The target is a DUF559 domain-containing protein from Lacibacter luteus; DUF marks a domain of unknown function, and the chain shown may be one domain of a longer protein. The binder is a nanobody. Both chains are numbered sequentially from their first residue.

Target sequence: MFEGANPIVFELAKELRRNMTVAEQKLWSHLKQGIGGFKFRRQHPLKNYIADFYCHKLKFVIEADGGIHNKPEVKEYDAIREQNLNEWGYEVVRFTNEQIFKDEEKVIRRIADIIDELKNKR

Starting nanobody, the first reference: QVQLVESGGALVQPGGSLRLSCAASGFTLSYYDTRWYRQAPGKEREWVAGMDGITDSTSYEDSVKGRFTISRDDARNTVYLQMNSLKPEDTAVYYCNVERGRQYWGQGTQVTVSS

The predicted pose of the binder on its target:
Amino acid sequence: MFEGANPIVFELAKELRRNMTVAEQKLWSHLKQGIGGFKFRRQHPLKNYIADFYCHKLKFVIEADGGIHNKPEVKEYDAIREQNLNEWGYEVVRFTNEQIFKDEEKVIRRIADIIDELKNKR
Amino acid sequence: QVQLVESGGALVQPGGSLRLSCAASGFTLSYYDTRWYRQAPGKEREWVAGMDGITDSTSYEDSVKGRFTISRDDARNTVYLQMNSLKPEDTAVYYCNVERGRQYWGQGTQVTVSS
Repeated sequence: MFEGANPIVFELAKELRRNMTVAEQKLWSHLKQGIGGFKFRRQHPLKNYIADFYCHKLKFVIEADGGIHNKPEVKEYDAIREQNLNEWGYEVVRFTNEQIFKDEEKVIRRIADIIDELKNKR
Repeated sequence: QVQLVESGGALVQPGGSLRLSCAASGFTLSYYDTRWYRQAPGKEREWVAGMDGITDSTSYEDSVKGRFTISRDDARNTVYLQMNSLKPEDTAVYYCNVERGRQYWGQGTQVTVSS
């Protein structure tokens, strides 16, 4: 039952847009201009979920590990969420904050590599 | 198009050493987290070692710490598992694993440690 989920998700999305984490800010600084000609949106609703970054043309979702709190149910929610998104045809990739802070250029190269793969799929 | 091929598995005496290789094709291995798993007969697959693709940090299951070393050769697009001081309990099929939006696995290579 999702009766309360849309209002909670909507309010969370508004808060996330106002208060991006440092890791999200670092990713967005590269994504806002697009990568390989593919544009991203941030904090984009997808069905009853919110994607940290989303490219519509590729159905490609990028998640930063720090956009949602360290609650036990968040870990289980993330597994179910990714399974649902994959079943709906979305490709999902996740990066931890440590990965983003240590070498954000290499994170962007991984994203570009995945974009190259996705654009070559039939 | 993503493919992982393990090799180097063999029969060895206790105390011996082996180096396993996992050659990757269809993507640049060094951008991704890589892991070794193993599965002994009648048991569940268990994590053995991992290397973070971004930070290059390595981690190991407690029973292999100090004996096993994961490493990567970027020019050959290959990850290795150096296994020293092998014990009979290390007997298993060893699998290379990459998480690239989803999990990719090789077919495995058999390691048998027997006196």

The site on the target is mostly helical. E98, Q99, K102, K106, V107, R109, R110, D113, I114, E117 and L118 all sit in helices, with E91 and F95 on strands and D103 in a loop. It is a highly charged surface: basic around K102 to R110, acidic at D113 and E117, with apolar patches at F95, V107, I114 and L118.

All structures here are computed models, and every change in binding described is a model's prediction, not a laboratory observation. Each candidate is compared with the reference, the best design so far.

## Candidate 1: Y31→K

Problem: Y31, in the binder's CDR1, packs against the target's K106, R110 and D113, and its backbone hydrogen-bonds to R110. Is the Y31→K variant predicted to strengthen or weaken binding to the target?

Solution: It is predicted to weaken it, so the reference stays. The model cannot place K31 reliably, so there are no new contacts to read. A likely reason is charge: lysine brings a positive group close to the basic K106 and R110.

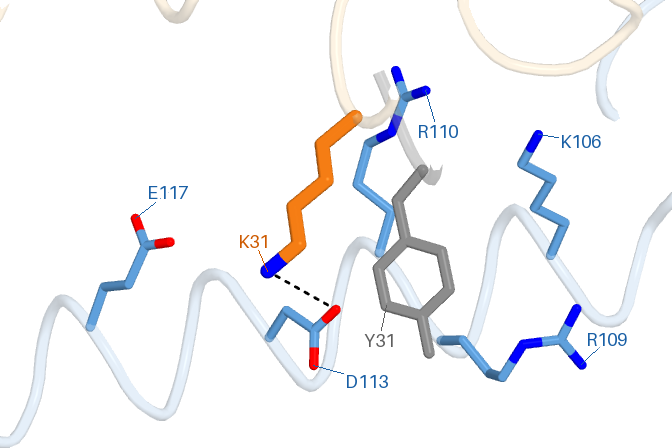
Y31→K, with the old side chain in gray, the new one in orange, and the target's K106, R109, R110, D113 and E117 in blue. These views use one predicted model apiece and draw its polar contacts as dashes; the text counts only contacts that most of the models share.

## Candidate 2: D52→L with T55→D

Problem: Both positions are in CDR2. D52 hydrogen-bonds to the target's Q99 and packs on it; T55 packs on E98, Q99 and K102. Is D52→L with T55→D likely to make the binder stickier toward the target?

Solution: No, it is likely less sticky, and the reference stays. Neither new residue gets a trustworthy position. Aspartate at 55 probably sits poorly beside the like-charged E98, but the two changes came together and cannot be blamed separately.

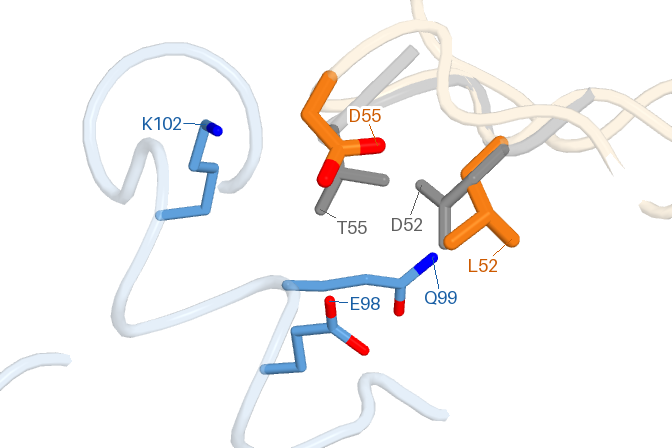
D52→L and T55→D, laid onto the earlier design's pose, with the target's E98, Q99 and K102.

## Candidate 3: I54→Y with T55→R

Problem: I54, in CDR2, nestles among the target's Q99, D103, K106, V107 and R110, while T55 beside it packs on E98, Q99 and K102. Is the nanobody predicted to be a worse binder after I54→Y with T55→R than the reference is?

Solution: Yes, it is predicted to bind worse, and neither change is kept. The modelled interface is too uncertain to show what Y54 and R55 touch. Tyrosine is much larger than isoleucine and may not fit the same space, though R55 could share the blame.

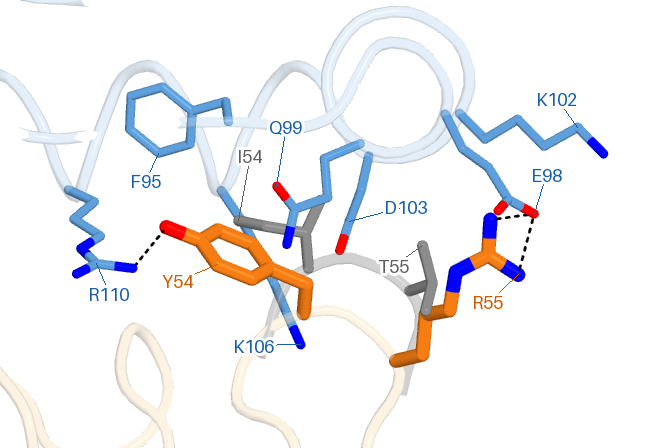
I54→Y and T55→R, with the target's F95, E98, Q99, K102, D103, K106 and R110.

## Candidate 4: T55→V with G101→S

Problem: T55 packs on the target's E98, Q99 and K102. G101, in CDR3, has only slight contact with E82, E91 and V92. Please excuse the basic question, but what is T55→V with G101→S predicted to do to affinity for the target?

Solution: It is predicted to raise it, and this pair becomes the new reference. V55 keeps all three of T55's neighbors, while S101 hydrogen-bonds to E117 and packs on L118. Serine probably helps by offering a side chain where glycine has none, but the pair does not show how much each change contributes.

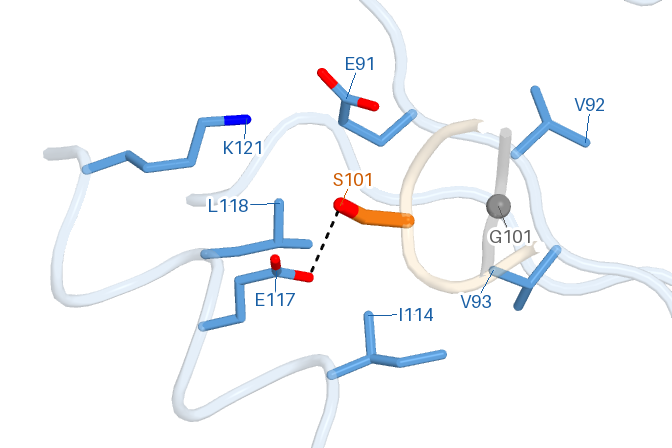
G101→S, with the target's E91, V92, V93, I114, E117, L118 and K121.

## Candidate 5: Y31→K

Problem: The lysine change returns, now on the new reference. Here Y31 packs on the target's R109 and D113 and keeps its backbone hydrogen bond to R110. Is the Y31→K variant predicted to strengthen or weaken binding to the target?

Solution: It is predicted to weaken it greatly, so the reference stands. Again K31 has no dependable placement. The likely reason is also the same: another positive charge in a basic neighborhood.

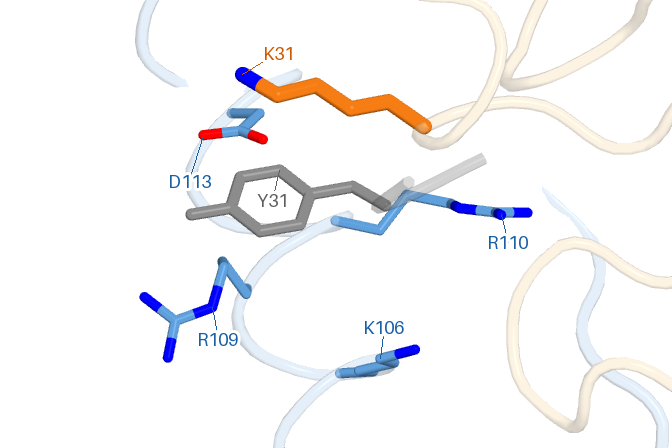
Y31→K in the newer reference, with the target's K106, R109, R110 and D113.

## Candidate 6: V55→I

Problem: V55 in CDR2 packs on the target's E98, Q99 and K102. Is V55→I likely to make the binder stickier toward the target?

Solution: No, its stickiness is likely unchanged, and the reference keeps V55. I55 packs on the same three residues. The two side chains are both apolar and differ little in size, which probably explains the tie.

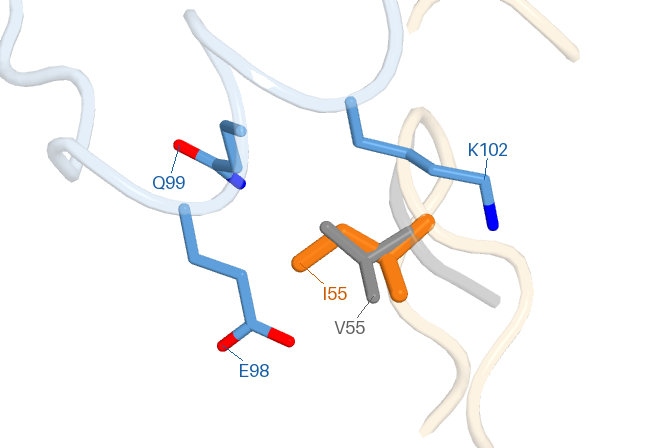
V55→I, with the target's E98, Q99 and K102.

## Candidate 7: D33→E

Problem: D33, in CDR1, hydrogen-bonds to the target's H69 and Q99 and forms a salt bridge with R110. The change keeps the charge and lengthens the side chain. Is the nanobody predicted to be a worse binder after D33→E than the reference is?

Solution: No, it is predicted to bind better, and E33 joins the reference. Yet E33 has only a faint contact with R110, and D33's listed bonds are gone. Nearby, Y31 now packs on R110 rather than D113, S101 packs on E117, and I54 loses R110. These contacts do not explain the gain.

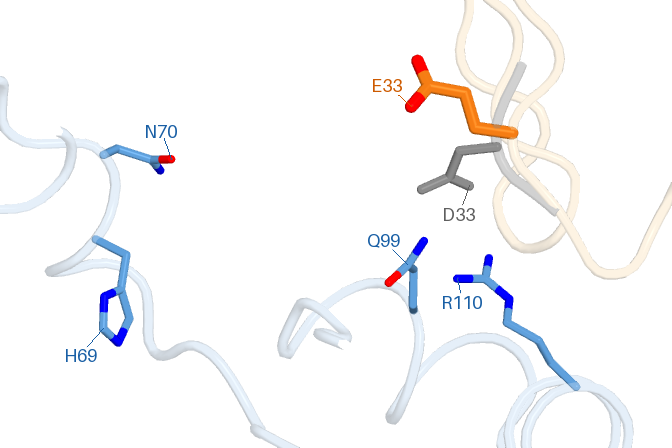
D33→E, with the target's H69, N70, Q99 and R110.

## Candidate 8: Y32→S with S101→N

Problem: Y32, in CDR1, packs on the target's R110 and I114 and hydrogen-bonds to D113. S101, in CDR3, packs on E117 and L118 and hydrogen-bonds to E117 through both backbone and side chain. Please excuse the basic question, but what is Y32→S with S101→N predicted to do to affinity for the target?

Solution: It is predicted to reduce it sharply, and the reference stays. The nanobody shifts in the model. S32 is left with a marginal contact to R110, while N101 hydrogen-bonds to E91, pairs backbone to backbone with V92 and packs on I114. E33, D56 and E99 gain polar contacts, but G53 loses its backbone bond to K106 and I54 its packing on F95. Serine is probably too small to replace tyrosine's ring, though N101 may also contribute.

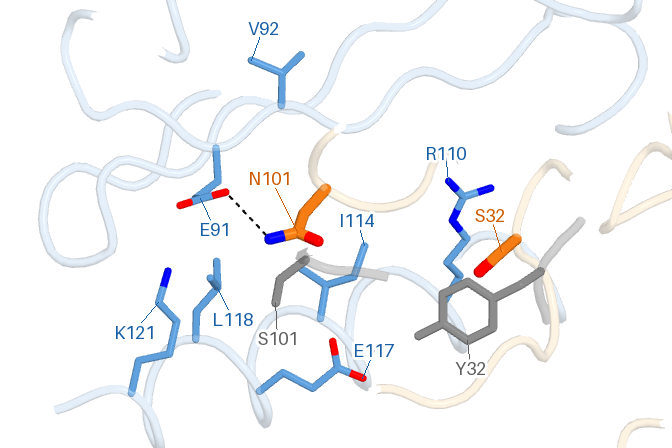
Y32→S and S101→N, with the target's E91, V92, R110, I114, E117, L118 and K121.

## Candidate 9: Y32→W with S101→G

Problem: The same two positions change again. Y32 packs on the target's R110 and I114 and bonds to D113; S101 bonds to E117 and packs on E117 and L118. Is the Y32→W, S101→G variant predicted to strengthen or weaken binding to the target?

Solution: It is predicted to weaken it by a wide margin, and the reference is kept. The model settles on no clear arrangement for W32 or G101. Glycine gives up the side-chain surface that serine offered, a possible cause, but the effect of tryptophan cannot be separated from it.

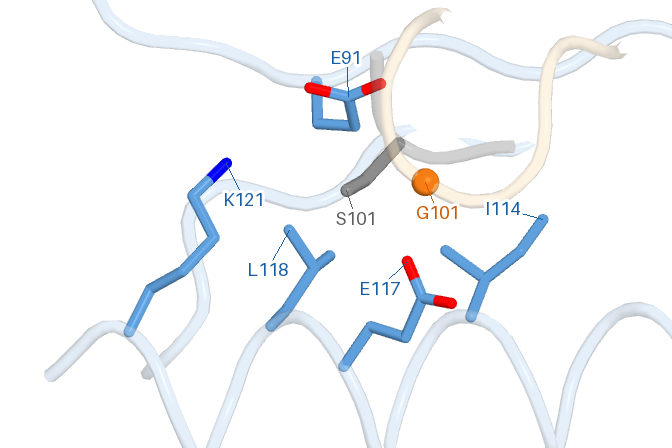
S101→G, with the target's E91, I114, E117, L118 and K121.

## Candidate 10: Y31→N with I54→L

Problem: Y31 packs on the target's R109 and R110, with its backbone bonded to R110. I54 packs on F95, Q99, K106 and V107. Is Y31→N with I54→L likely to make the binder stickier toward the target?

Solution: No, it is likely far less sticky, and the reference holds. Where N31 and L54 would sit is unresolved. Asparagine is small and polar, so it probably packs less well than tyrosine; whether L54 also hurts is unknown.

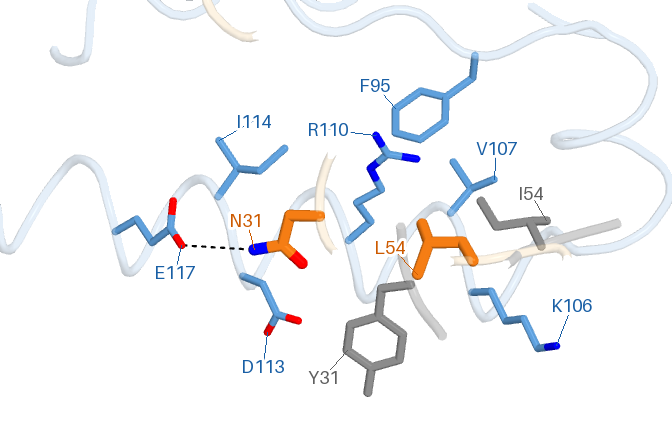
Y31→N and I54→L, with the target's F95, K106, V107, R110, D113, I114 and E117.

## Candidate 11: R100→L

Problem: R100, in CDR3, forms salt bridges with the target's D113 and E117 and packs on E117. Is the nanobody predicted to be a worse binder after R100→L than the reference is?

Solution: Yes, it is predicted to bind much worse, and R100 stays. No credible contacts emerge for L100. This change was made alone, and the likely reason is simple: leucine has no charge to pair with the two acids.

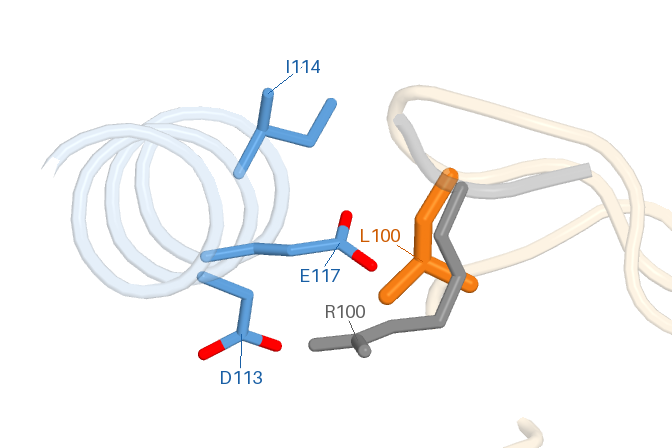
R100→L, with the target's D113, I114 and E117.

## Candidate 12: Y31→L with S101→A

Problem: Y31 packs on the target's R109 and R110, and its backbone bonds to R110. S101 packs on E117 and L118 and bonds to E117 through backbone and side chain. Please excuse the basic question, but what is Y31→L with S101→A predicted to do to affinity for the target?

Solution: It is predicted to raise it, and both changes enter the reference. L31 keeps the backbone bond and packs on R109, R110 and D113. A101 keeps its packing and backbone bond, losing only the side-chain one. S30 gains a backbone bond to K106, and Y32 now packs on D113 too. The two apolar side chains probably pack well without needing polar partners, but their shares of the gain are unknown.

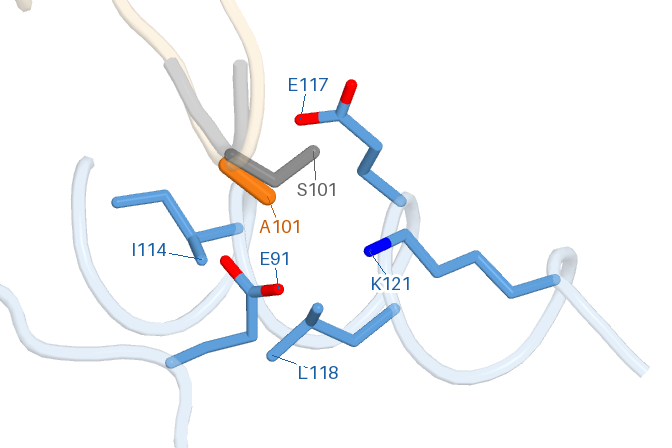
S101→A, with the target's E91, I114, E117, L118 and K121.

## Candidate 13: S30→Y with Y104→F

Problem: S30, in CDR1, makes a backbone hydrogen bond to the target's K106. Y104, in CDR3, hydrogen-bonds to E117 and packs on it. Is the S30→Y, Y104→F variant predicted to strengthen or weaken binding to the target?

Solution: It is predicted to weaken it, so the reference is unchanged. Y30 packs on K106 and hydrogen-bonds to R109, and F104 still packs on E117. R100 and R102 even gain hydrogen bonds, to the backbone of D113 and, from R102's own backbone, to E117. Phenylalanine lacks tyrosine's hydroxyl, so the lost bond to E117 may matter, but Y30 could equally be at fault.

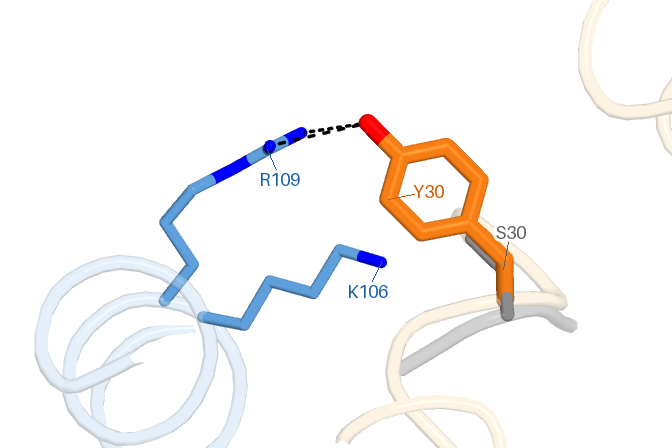
S30→Y, with the target's K106 and R109.

## Candidate 14: G53→R with A101→S

Problem: G53, in CDR2, makes a backbone hydrogen bond to the target's K106. A101 packs on E117 and L118, with a backbone bond to E117. Is G53→R with A101→S likely to make the binder stickier toward the target?

Solution: No, it is likely much less sticky, and the reference remains. The model offers no firm position for R53 or S101. Arginine probably clashes in charge with K106, though the joint test leaves the serine's part open.

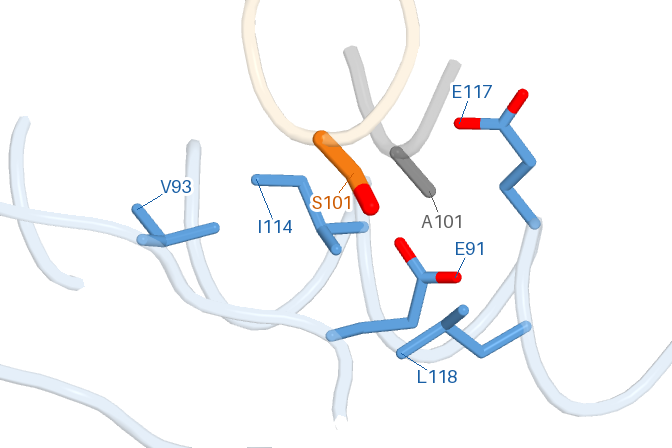
A101→S, laid onto the earlier design's pose, with the target's E91, V93, I114, E117 and L118.

## Candidate 15: F27→Y with I54→K

Problem: F27, in CDR1, just reaches the target's D113. I54 packs on F95, Q99, K106 and V107. Is the nanobody predicted to be a worse binder after F27→Y with I54→K than the reference is?

Solution: Yes, it is predicted to bind far worse, and neither change is carried forward. Y27 and K54 have no reliable modelled contacts. Lysine probably suits this spot badly, putting a charge against apolar F95 and V107 and beside the basic K106; F27→Y was not tested apart from it.

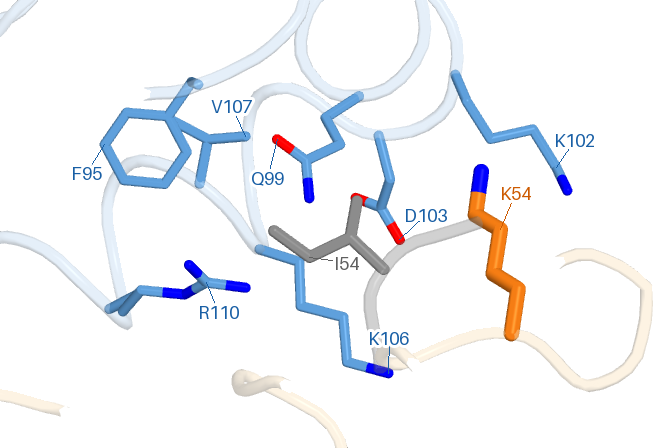
I54→K, laid onto the earlier design's pose, with the target's F95, Q99, K102, D103, K106, V107 and R110.

## Candidate 16: L31→N with V55→D

Problem: L31 packs on the target's R109, R110 and D113 and keeps a backbone bond to R110. V55 packs on E98, Q99 and K102. Please excuse the basic question, but what is L31→N with V55→D predicted to do to affinity for the target?

Solution: It is predicted to reduce it severely, and the reference stays. The positions of N31 and D55 are too doubtful to interpret. Both changes swap an apolar side chain for a polar or charged one, which probably costs packing, in unknown proportions.

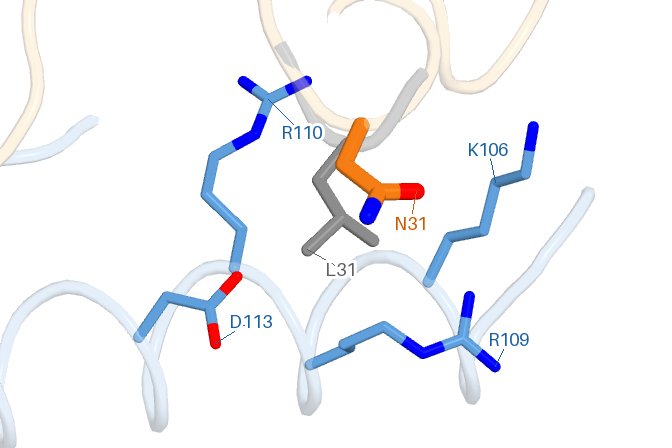
L31→N, with the target's K106, R109, R110 and D113.

## Candidate 17: L31→W with V55→Q

Problem: L31 again packs on the target's R109, R110 and D113, and V55 on E98, Q99 and K102. Is the L31→W, V55→Q variant predicted to strengthen or weaken binding to the target?

Solution: It is predicted to weaken it heavily, and the reference is retained. The model commits to no pose for W31 or Q55, so contacts cannot explain the loss. Tryptophan's bulk may be too much here, but glutamine could also be responsible.

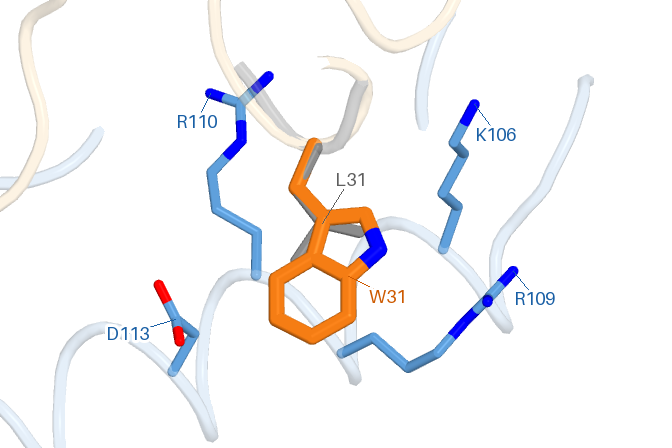
L31→W, laid onto the earlier design's pose, with the target's K106, R109, R110 and D113.

## The overall best

The best design is the reference set at candidate 12. It differs from the start by Y31→L, D33→E, T55→V and G101→A. It is predicted to bind far better than the start, with moderate confidence in the modelled interface.

Final nanobody: QVQLVESGGALVQPGGSLRLSCAASGFTLSLYETRWYRQAPGKEREWVAGMDGIVDSTSYEDSVKGRFTISRDDARNTVYLQMNSLKPEDTAVYYCNVERARQYWGQGTQVTVSS

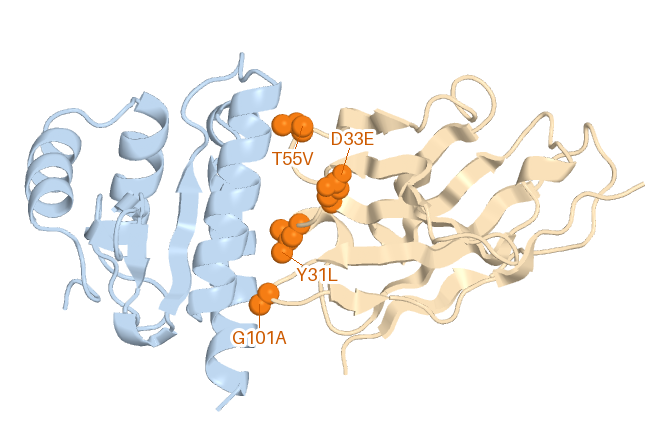
The whole final complex, with the target in pale blue, the binder in pale orange, and the side chains that differ from the start as orange spheres.

## What this target wants from a binder

The predictions favor an apolar side chain at binder position 31, against the target's R109, R110 and D113. Leucine arrived with a gain, though alongside another change. Lysine lost twice on its own, and asparagine and tryptophan lost in company.

At 54 and 55 the predictions favor compact, apolar residues. I54 fits among F95, Q99, K106 and V107, and every pair that replaced it lost. Valine and isoleucine are nearly interchangeable at 55, while pairs bringing aspartate, arginine or glutamine there lost.

In CDR3, R100 is the clearest need: a positive charge facing D113 and E117, whose removal alone was costly. Position 101 seems to favor a small side chain, with serine and then alanine arriving in winning pairs, though serine's return alongside G53→R lost. Y32 and Y104 look worth keeping for their packing and their hydrogen bonds to D113 and E117, but neither was tested alone. Glutamate at 33 is favored over aspartate for reasons the contacts do not reveal.

What to avoid, on these predictions, is extra positive charge near K106, R109 and R110, and polar or charged replacements where the binder packs through apolar side chains.